# Editing an antibody against a HicB-like antitoxin

The target is a bacterial HicB-like antitoxin domain-containing protein.

Target sequence: MKFIYPAVFKKKTDGGYAAYFPDLEFCEASGETLDDAIDNANEAARTWITVELEEDEPILPHVSDPEDILLAEDELIRNISVNIRFYEGWDE

Starting antibody Fv, numbered sequentially along each chain: VH: EVQLVQSGAEVKKPGASVKVSCKASGYISTNRIMHWVRQAPGQGLEWIGGIFLKNGETIYRRKFQGRVTMTADTSTSTVYMELSSLRSEDTAVYYCARWSRRDNQYWGQGTLVTVSS VL: DVQVTQSPSSLSASVGDRVTITCRSSQSLPLVHGKTFFSWYLHKPGKAPQLLIYEVSSRASGVPDRFSGSGSGTDFTLTISSLQPEDFATYYCMQLYGSLYTFGQGTKVEIK

Co-folded model of the target and the binder:
Amino acid sequence: MKFIYPAVFKKKTDGGYAAYFPDLEFCEASGETLDDAIDNANEAARTWITVELEEDEPILPHVSDPEDILLAEDELIRNISVNIRFYEGWDE
Amino acid sequence: EVQLVQSGAEVKKPGASVKVSCKASGYISTNRIMHWVRQAPGQGLEWIGGIFLKNGETIYRRKFQGRVTMTADTSTSTVYMELSSLRSEDTAVYYCARWSRRDNQYWGQGTLVTVSS
Amino acid sequence: DVQVTQSPSSLSASVGDRVTITCRSSQSLPLVHGKTFFSWYLHKPGKAPQLLIYEVSSRASGVPDRFSGSGSGTDFTLTISSLQPEDFATYYCMQLYGSLYTFGQGTKVEIK
């Protein structure tokens, strides 16, 4: 299963980055570099979605358009692609 | 009430395959993941992977990727785990399980798989 | 892959003792709906694992008050405030990071 959600990255005072997902409540990440923060945001979103898929009636949030998200001067946005499916046998 | 009932013990030789079944009695939502966990003698619990019942998509721990296949038959409410190229270290009790972020959990009774020469 | 280090690997204790078991994750565990997916299990030979604690600190149904969980980020603790005869078992934490579930190595609690 593939999921794409926008994440907002904010440069921290210490030179690292903090990330949050406008559509995934309480889904946050950080990293010492932007690349690290993106990787950690990917894992945070994957965790968030996996826990949601453990529910009887999973509710995956609507995906916001990055262009509709208001950004502060120290913020940037990236689409985070999460792939939870990577094996054969699911077509059976 | 949901119960998970597994197939009986198996004895296999190295290099063979084993297929363990896990049948759910009672209502089981197809929107959930069925997990497989094992415990080798003298070792801890080890997550093998899981299958999303709704569409058959699987997640395997990397250690087992290429040797494990999980499948589901929704018409019989049965999940299967097949482990190939068996080695003596694959001797273990294998459990199927369902869990959520809360306390709604179900575990099978376990299936002993013995791999010996 | 994310690793979980559980300590101690074993301990001997008497009935009535306070027991503390810790797990440390190699990665800070993310929040989902304001909670961390982190659980503690009790396991006895010949039985399926039994859930004790879910979401770090919530007791499962039927689990006595003597069991408590705490922690955040990378460090998590199970405490048994007054050990009872039925508590001699092996204990495991379990965490989720990404789509991968990982158990701690286990702590065997033996009677002294």
């Amino acid at each position: 299963m593939k999921f794409i959600y926008p994440a907002v990255f904010k440069k921290k005072t210490d030179g690292g980055y903090a990330a949050y997902f406008p559509d995934l409540e309480f889904c946050e990440a950080s990293g010492e570099t932007l690349d690290d923060a993106i990787d950690n945001a990917n894992e945070a979103a994957r965790t968030w979605i996996t826990v949601e898929l453990e529910e009887d009636e999973p509710i995956l949030p609507h995906v916001s358009d990055p262009e509709d998200i208001l950004l502060a001067e120290d913020e940037l946005i990236r689409n985070i692609s999460v792939n939870i499916r990577f094996y054969e046998g699911w077509d059976e | 009430e949901v119960q998970l009932v597994q197939s009986g013990a198996e004895v296999k030789k190295p290099g063979a395959s084993v297929k363990v079944s896990c049948k759910a009695s009672g209502y089981i939502s197809t929107n959930r993941i069925m997990h497989w966990v094992r415990q080798a003698p003298g070792q801890g619990l080890e997550w093998i992977g899981g299958i999303f019942l709704k569409n058959g998509e699987t997640i395997y721990r990397r250690k087992f990727q290429g040797r494990v296949t999980m499948t589901a038959d929704t018409s019989t409410s049965t999940v299967y785990m097949e482990l190939s190229s068996l080695r003596s270290e694959d001797t273990a009790v294998y459990y199927c399980a369902r869990w959520s972020r809360r306390d709604n959990q179900y575990w099978g009774q376990g299936t002993l798989v013995t791999v010996s020469s | 892959d994310v690793q979980v280090t559980q300590s101690p690997s074993s301990l001997s204790a008497s009935v009535g003792d306070r027991v503390t078991i810790t797990c440390r994750s190699s990665q800070s565990l993310p929040l989902v709906h304001g909670k961390t997916f982190f659980s503690w299990y009790l396991h006895k030979p010949g039985k399926a694992p039994q859930l004790l604690i879910y979401e770090v600190s919530s007791r499962a149904s039927g689990v006595p008050d003597r069991f408590s969980g705490s922690g955040s980020g990378t460090d998590f603790t199970l405490t048994i405030s007054s050990l009872q005869p039925e508590d001699f078992a092996t204990y495991y934490c379990m965490q989720l990071y990404g789509s991968l579930y990982t158990f701690g190595q286990g702590t065997k609690v033996e009677i002294k």

All structures and binding changes here are predicted, not measured.

## Heavy-chain R101K, light-chain G98A

What is the expected binding outcome of these edits?

Prediction: Probably greatly diminished binding. Heavy-chain Arg101 had contacted target Val51 and formed a salt bridge with Glu55, while light-chain Gly98's backbone hydrogen-bonded to target Thr47. The mutant cannot be placed reliably, and either edit could be responsible. The starting antibody remains the working design.

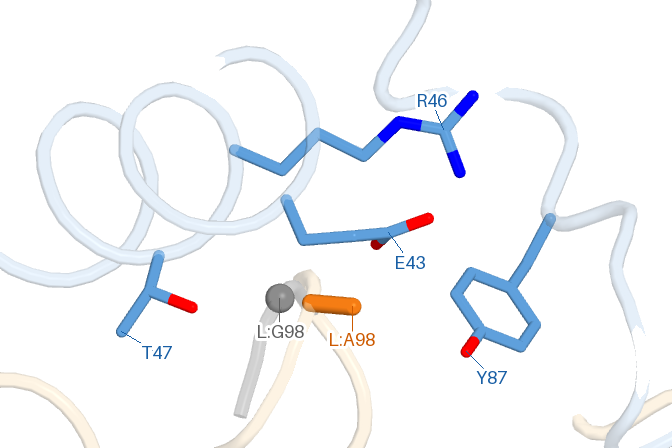
Light-chain G98A (old side chain gray, new orange) with target Glu43, Arg46, Thr47 and Tyr87 (blue). Each close-up shows one of several predicted models, with close polar atoms joined by dashes; some don't hold up in repeat predictions, and the text doesn't count them.

## Heavy-chain S100K, light-chain S99T

Does this pair compromise binding?

Prediction: No, binding stays about the same. Heavy-chain Lys100 gains a salt bridge to target Asp56, and light-chain Thr99 hydrogen-bonds to target Arg46 instead of Thr50. Hydrogen bonds lost elsewhere may offset the gains. Neither edit is kept.

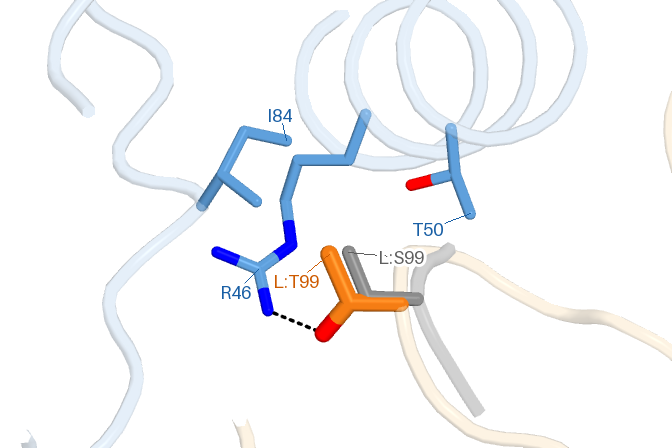
Light-chain S99T with target Arg46, Thr50 and Ile84.

## Light-chain T36A

True or false: this mutant binds less tightly than the working design?

Prediction: False; it binds more tightly, and the edit is kept. Neither threonine nor alanine contacts the target consistently, and light-chain His33 loses its hydrogen bond to target Glu52. The contacts do not explain the improvement.

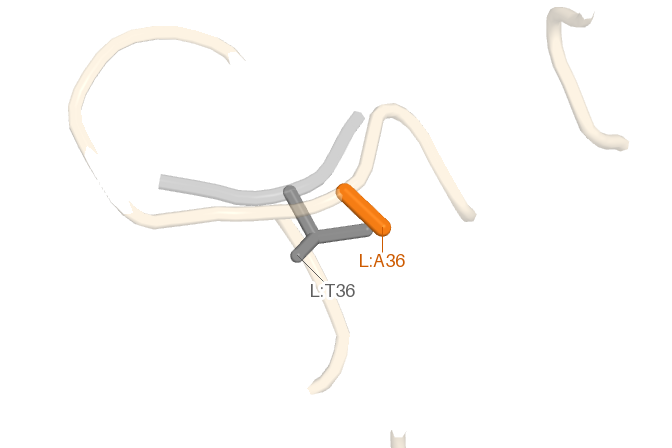
Light-chain T36A, with no target residue near enough to draw.

## Light-chain G34L and G98K

Before these edits go on the order sheet, do they hurt binding?

Prediction: Yes, binding suffers badly, so both are dropped. Light-chain Gly34 had only grazed target Phe26, whereas Gly98 bonded to target Thr47. No dependable complex emerges; either larger side chain might crowd the interface.

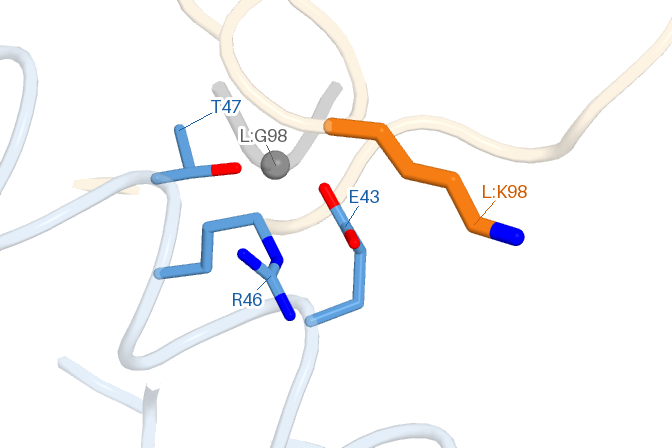
Light-chain G98K with target Glu43, Arg46 and Thr47.

## Heavy-chain W99L, light-chain G98E

Is complex formation favoured or disfavoured by this pair?

Prediction: Strongly disfavoured; neither edit stays. Heavy-chain Trp99 had only brushed target Glu54. Again a mutant lacking light-chain Gly98 has no reliable placement, suggesting that this loop needs glycine's smallness or backbone flexibility.

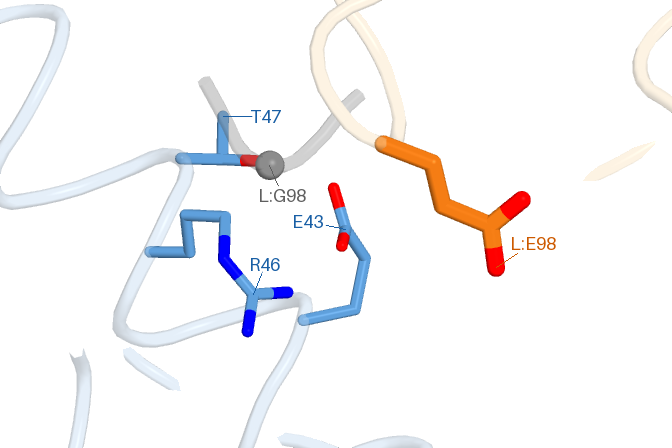
Light-chain G98E with target Glu43, Arg46 and Thr47.

## Heavy-chain F52Y, light-chain H33Y

Keep or toss, binding-wise?

Prediction: Keep both; binding improves. Heavy-chain Tyr52 retains phenylalanine's contact with target Met1 and adds Leu53. Light-chain Tyr33 rests against target Phe26 and Trp48, which histidine only skimmed. Broader hydrophobic contact plausibly helps, though neither edit can be credited alone.

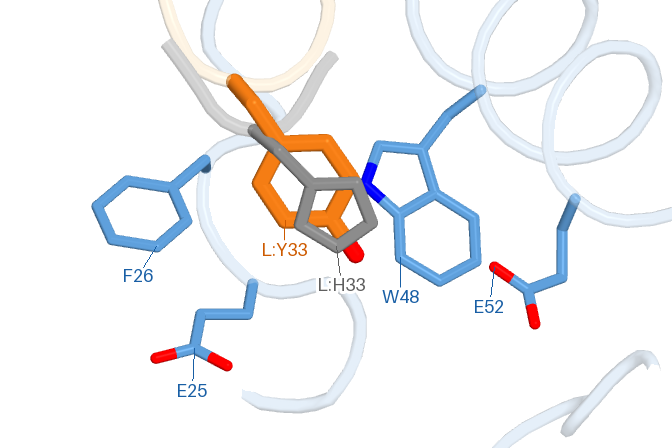
Light-chain H33Y with target Glu25, Phe26, Trp48 and Glu52.

## Heavy-chain W99K

What binding outcome is expected from this edit?

Prediction: Probably much weaker binding, so tryptophan stays. Both side chains scarcely reach target Glu54, but other contacts disappear, including heavy-chain Ile33 with target Glu54 and light-chain Tyr101 with target Thr50. The aromatic ring may brace neighbouring loops in a way that charged, flexible lysine cannot.

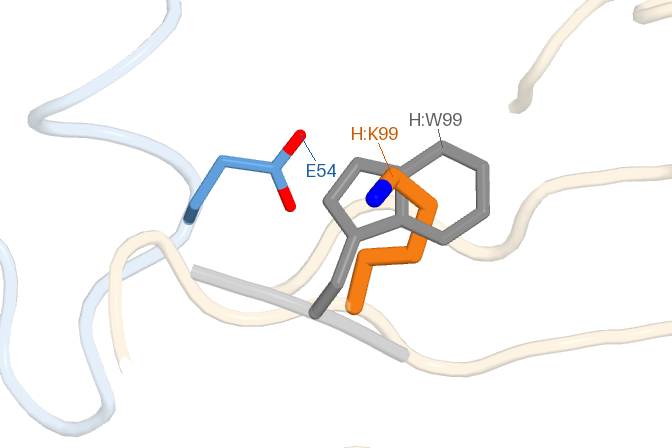
Heavy-chain W99K with target Glu54.

## Light-chain L31D and V32T

Do these edits compromise binding?

Prediction: Yes, severely; both are discarded. Light-chain Thr32 preserves valine's contacts with target Thr47, Trp48 and Val51. Light-chain Asp31, like leucine, makes only glancing contact, while Tyr33 loses its packing against target Phe26. Charge and polarity probably suit this hydrophobic patch poorly.

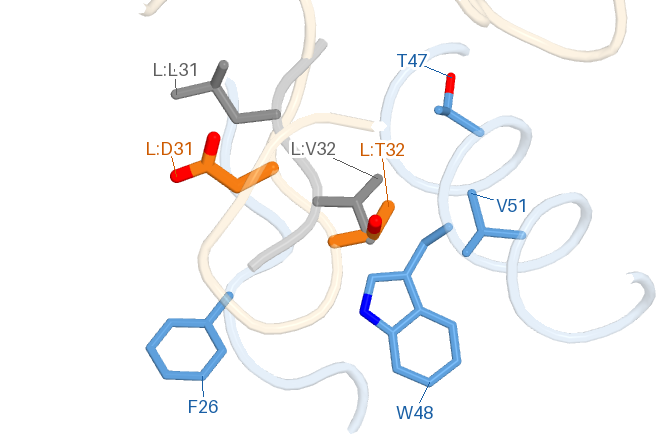
Light-chain L31D and V32T with target Phe26, Thr47, Trp48 and Val51.

## Heavy-chain W99F and N104D

True or false: this mutant holds the target less tightly than the working design?

Prediction: False; it binds more tightly and becomes the working design. Heavy-chain Phe99 remains aromatic and still grazes target Glu54. Heavy-chain Asn31 gains a hydrogen bond to target Asp56's backbone, yet heavy-chain Asp104 brings a like charge near that same aspartate. The contacts explain the gain only partly.

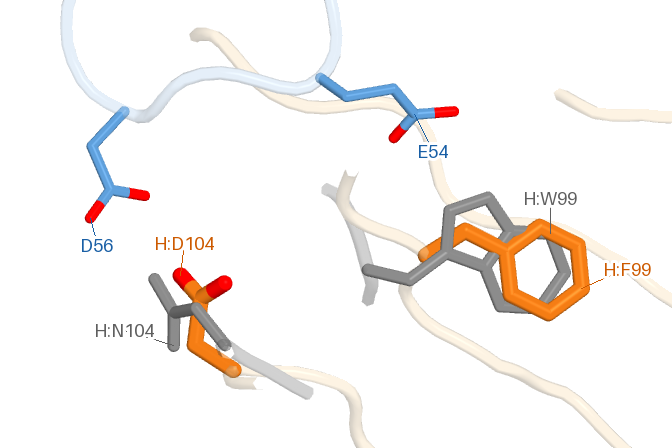
Heavy-chain W99F and N104D with target Glu54 and Asp56.

## Heavy-chain E57W, light-chain L96S

Before this mutant is ordered, do its edits hurt binding?

Prediction: Yes, greatly; neither is adopted. Heavy-chain Trp57 trades target Met1 for Leu53, Ile84 and Arg85, perhaps displacing heavy-chain Tyr52, which loses its contacts. Light-chain Ser96 gives up leucine's packing against target Thr47 and Thr50. Either loss could matter.

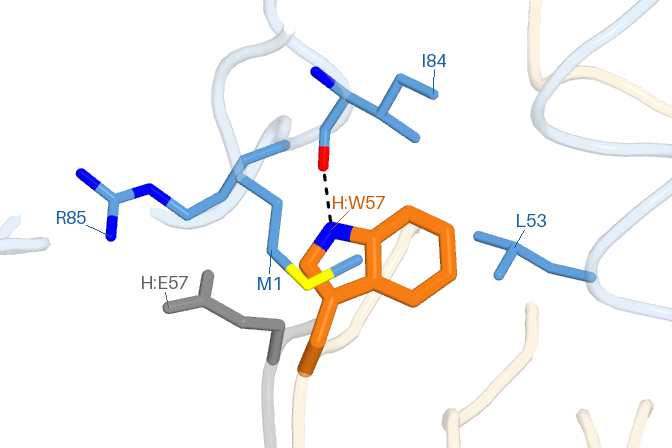
Heavy-chain E57W with target Met1, Leu53, Ile84 and Arg85.

## Light-chain L96I and G98Q

Do these edits favour or disfavour complex formation?

Prediction: They strongly disfavour it and are dropped. The original residues met the target helix at Thr47 and Thr50; the mutant finds no convincing arrangement. Glycine's loss is again the suspect, though it is never replaced alone.

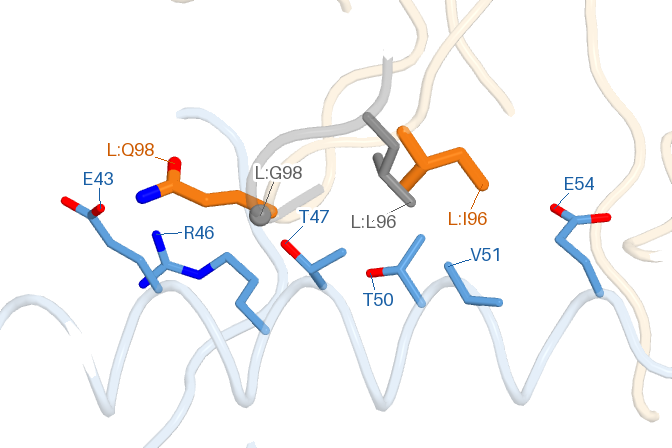
Light-chain L96I and G98Q with target residues including Arg46, Thr47 and Thr50.

## Heavy-chain Y52N, light-chain V32T

For binding, is this pair one to keep or toss?

Prediction: Toss; binding worsens. Heavy-chain Asn52 loses target Leu53 and hardly reaches Met1, while light-chain Thr32 retains valine's contacts. New polar contacts elsewhere apparently cannot compensate for the missing ring, the added hydroxyl, or both.

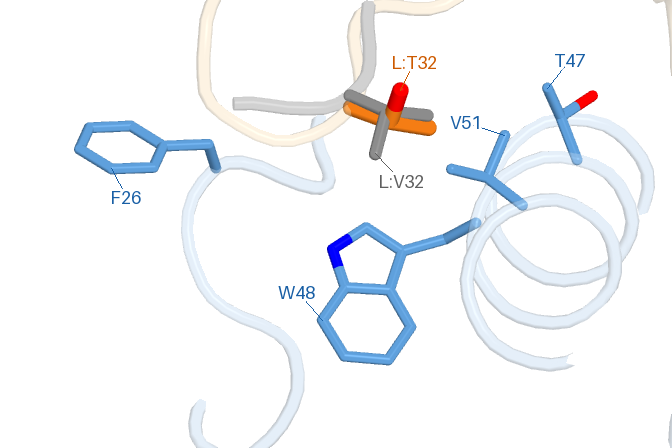
Light-chain V32T with target Phe26, Thr47, Trp48 and Val51.

## Heavy-chain I33H, light-chain G34K

What is this pair's expected effect on binding?

Prediction: Probably little change; the working design stands. Heavy-chain His33 gains hydrogen bonds to target Glu54 but loses isoleucine's contact with target Leu53. Light-chain Lys34 leans on target Phe26, which glycine only brushed. Gains and losses may cancel.

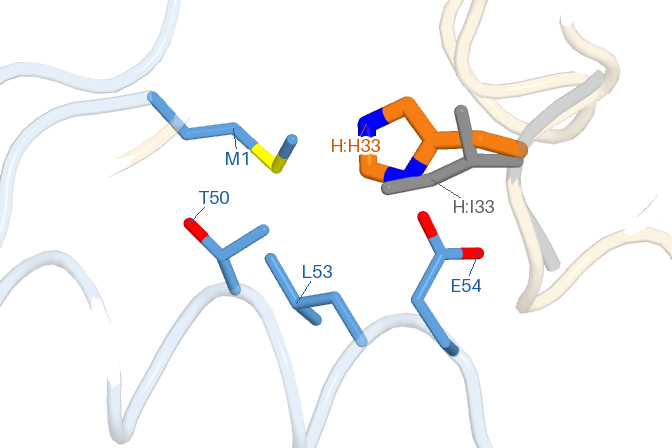
Heavy-chain I33H with target Met1, Thr50, Leu53 and Glu54.

## Heavy-chain I33V, light-chain Y33S

Is binding compromised in this mutant?

Prediction: Yes, it weakens, and neither edit stays. Heavy-chain Val33 still meets target Leu53 and Glu54, but light-chain Ser33 cannot reproduce tyrosine's packing against target Phe26 and Trp48. The lost ring is the likelier cause.

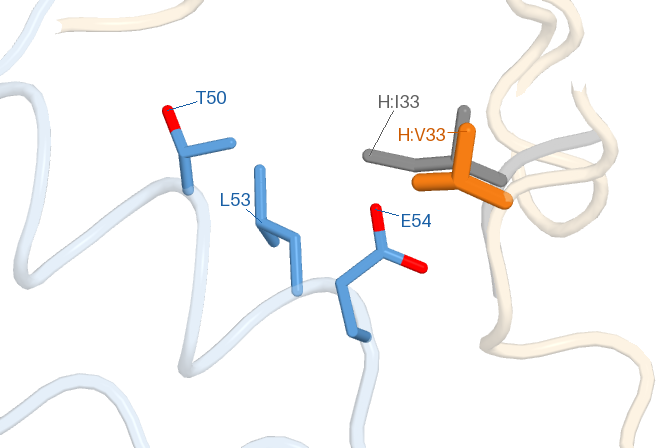
Heavy-chain I33V with target Thr50, Leu53 and Glu54.

## Heavy-chain R98L, light-chain Y97D

True or false: these edits loosen binding relative to the working design?

Prediction: True, by a wide margin; both are rejected. Light-chain Asp97 replaces tyrosine's contact with target Glu43 with a probably repulsive charge. Heavy-chain Leu98 removes a positive charge that lay at the edge of target Asp56. Both changes plausibly suit this acidic surface poorly.

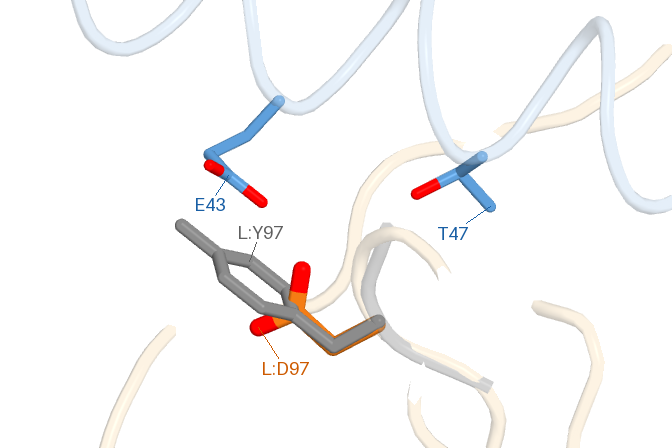
Light-chain Y97D with target Glu43 and Thr47.

## Heavy-chain S100G, light-chain A36I

Is complex formation favoured or disfavoured here?

Prediction: Disfavoured; neither edit is kept. Heavy-chain Gly100 makes a backbone hydrogen bond to target Glu54, which serine only skimmed, but heavy-chain Arg32 loses its own bond there. Light-chain Ile36, like alanine, makes no lasting target contact; its bulk might shift light-chain Tyr33, which loses its packing against target Phe26.

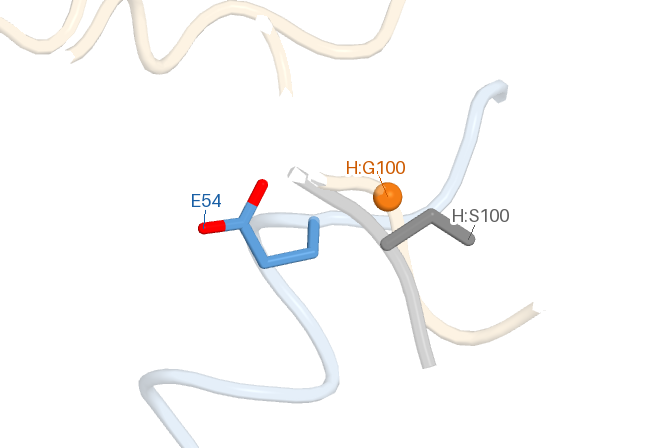
Heavy-chain S100G with target Glu54.

## Heavy-chain F52Y, W99F and N104D with light-chain T36A and H33Y

These edits together give the best design, predicted to bind far better than the start, with moderate confidence in its modelled interface.

Final sequence: VH: EVQLVQSGAEVKKPGASVKVSCKASGYISTNRIMHWVRQAPGQGLEWIGGIYLKNGETIYRRKFQGRVTMTADTSTSTVYMELSSLRSEDTAVYYCARFSRRDDQYWGQGTLVTVSS VL: DVQVTQSPSSLSASVGDRVTITCRSSQSLPLVYGKAFFSWYLHKPGKAPQLLIYEVSSRASGVPDRFSGSGSGTDFTLTISSLQPEDFATYYCMQLYGSLYTFGQGTKVEIK

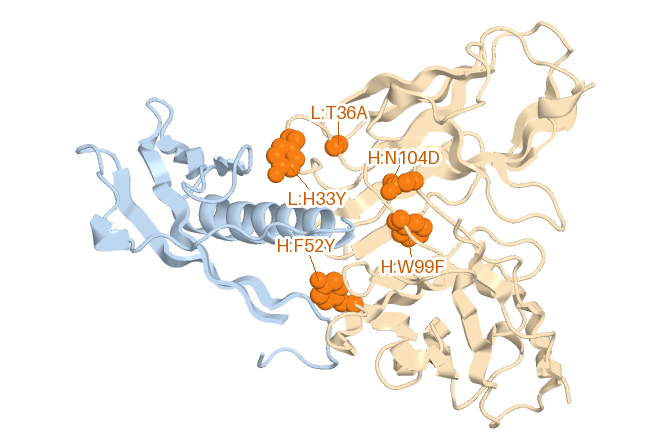
The final complex, with the target pale blue, the antibody pale orange and changed side chains as orange spheres.

## What this target wants

The predictions favour hydrophobic cover for target Thr47, Trp48, Thr50 and Val51, supplied by light-chain Pro30, Val32, Phe37 and Leu96. Tyrosines suit the flanks: light-chain Tyr33 against target Phe26 and Trp48, and heavy-chain Tyr52 against target Met1 and Leu53.

The target's acidic Glu54, Glu55 and Asp56 take hydrogen bonds from heavy-chain Asn31 and His35 and light-chain Tyr101, and salt bridges from heavy-chain Arg32 and Arg101. Behind these contacts, the predictions favour an aromatic residue at heavy-chain position 99 and a small alanine at light-chain position 36.

They disfavour lysine at heavy-chain position 99. On evidence from paired edits only, they also disfavour replacing light-chain Gly98, trading the flanking tyrosines for small polar residues, making light-chain Leu31, Val32 or Leu96 polar, and placing a negative charge beside target Glu43.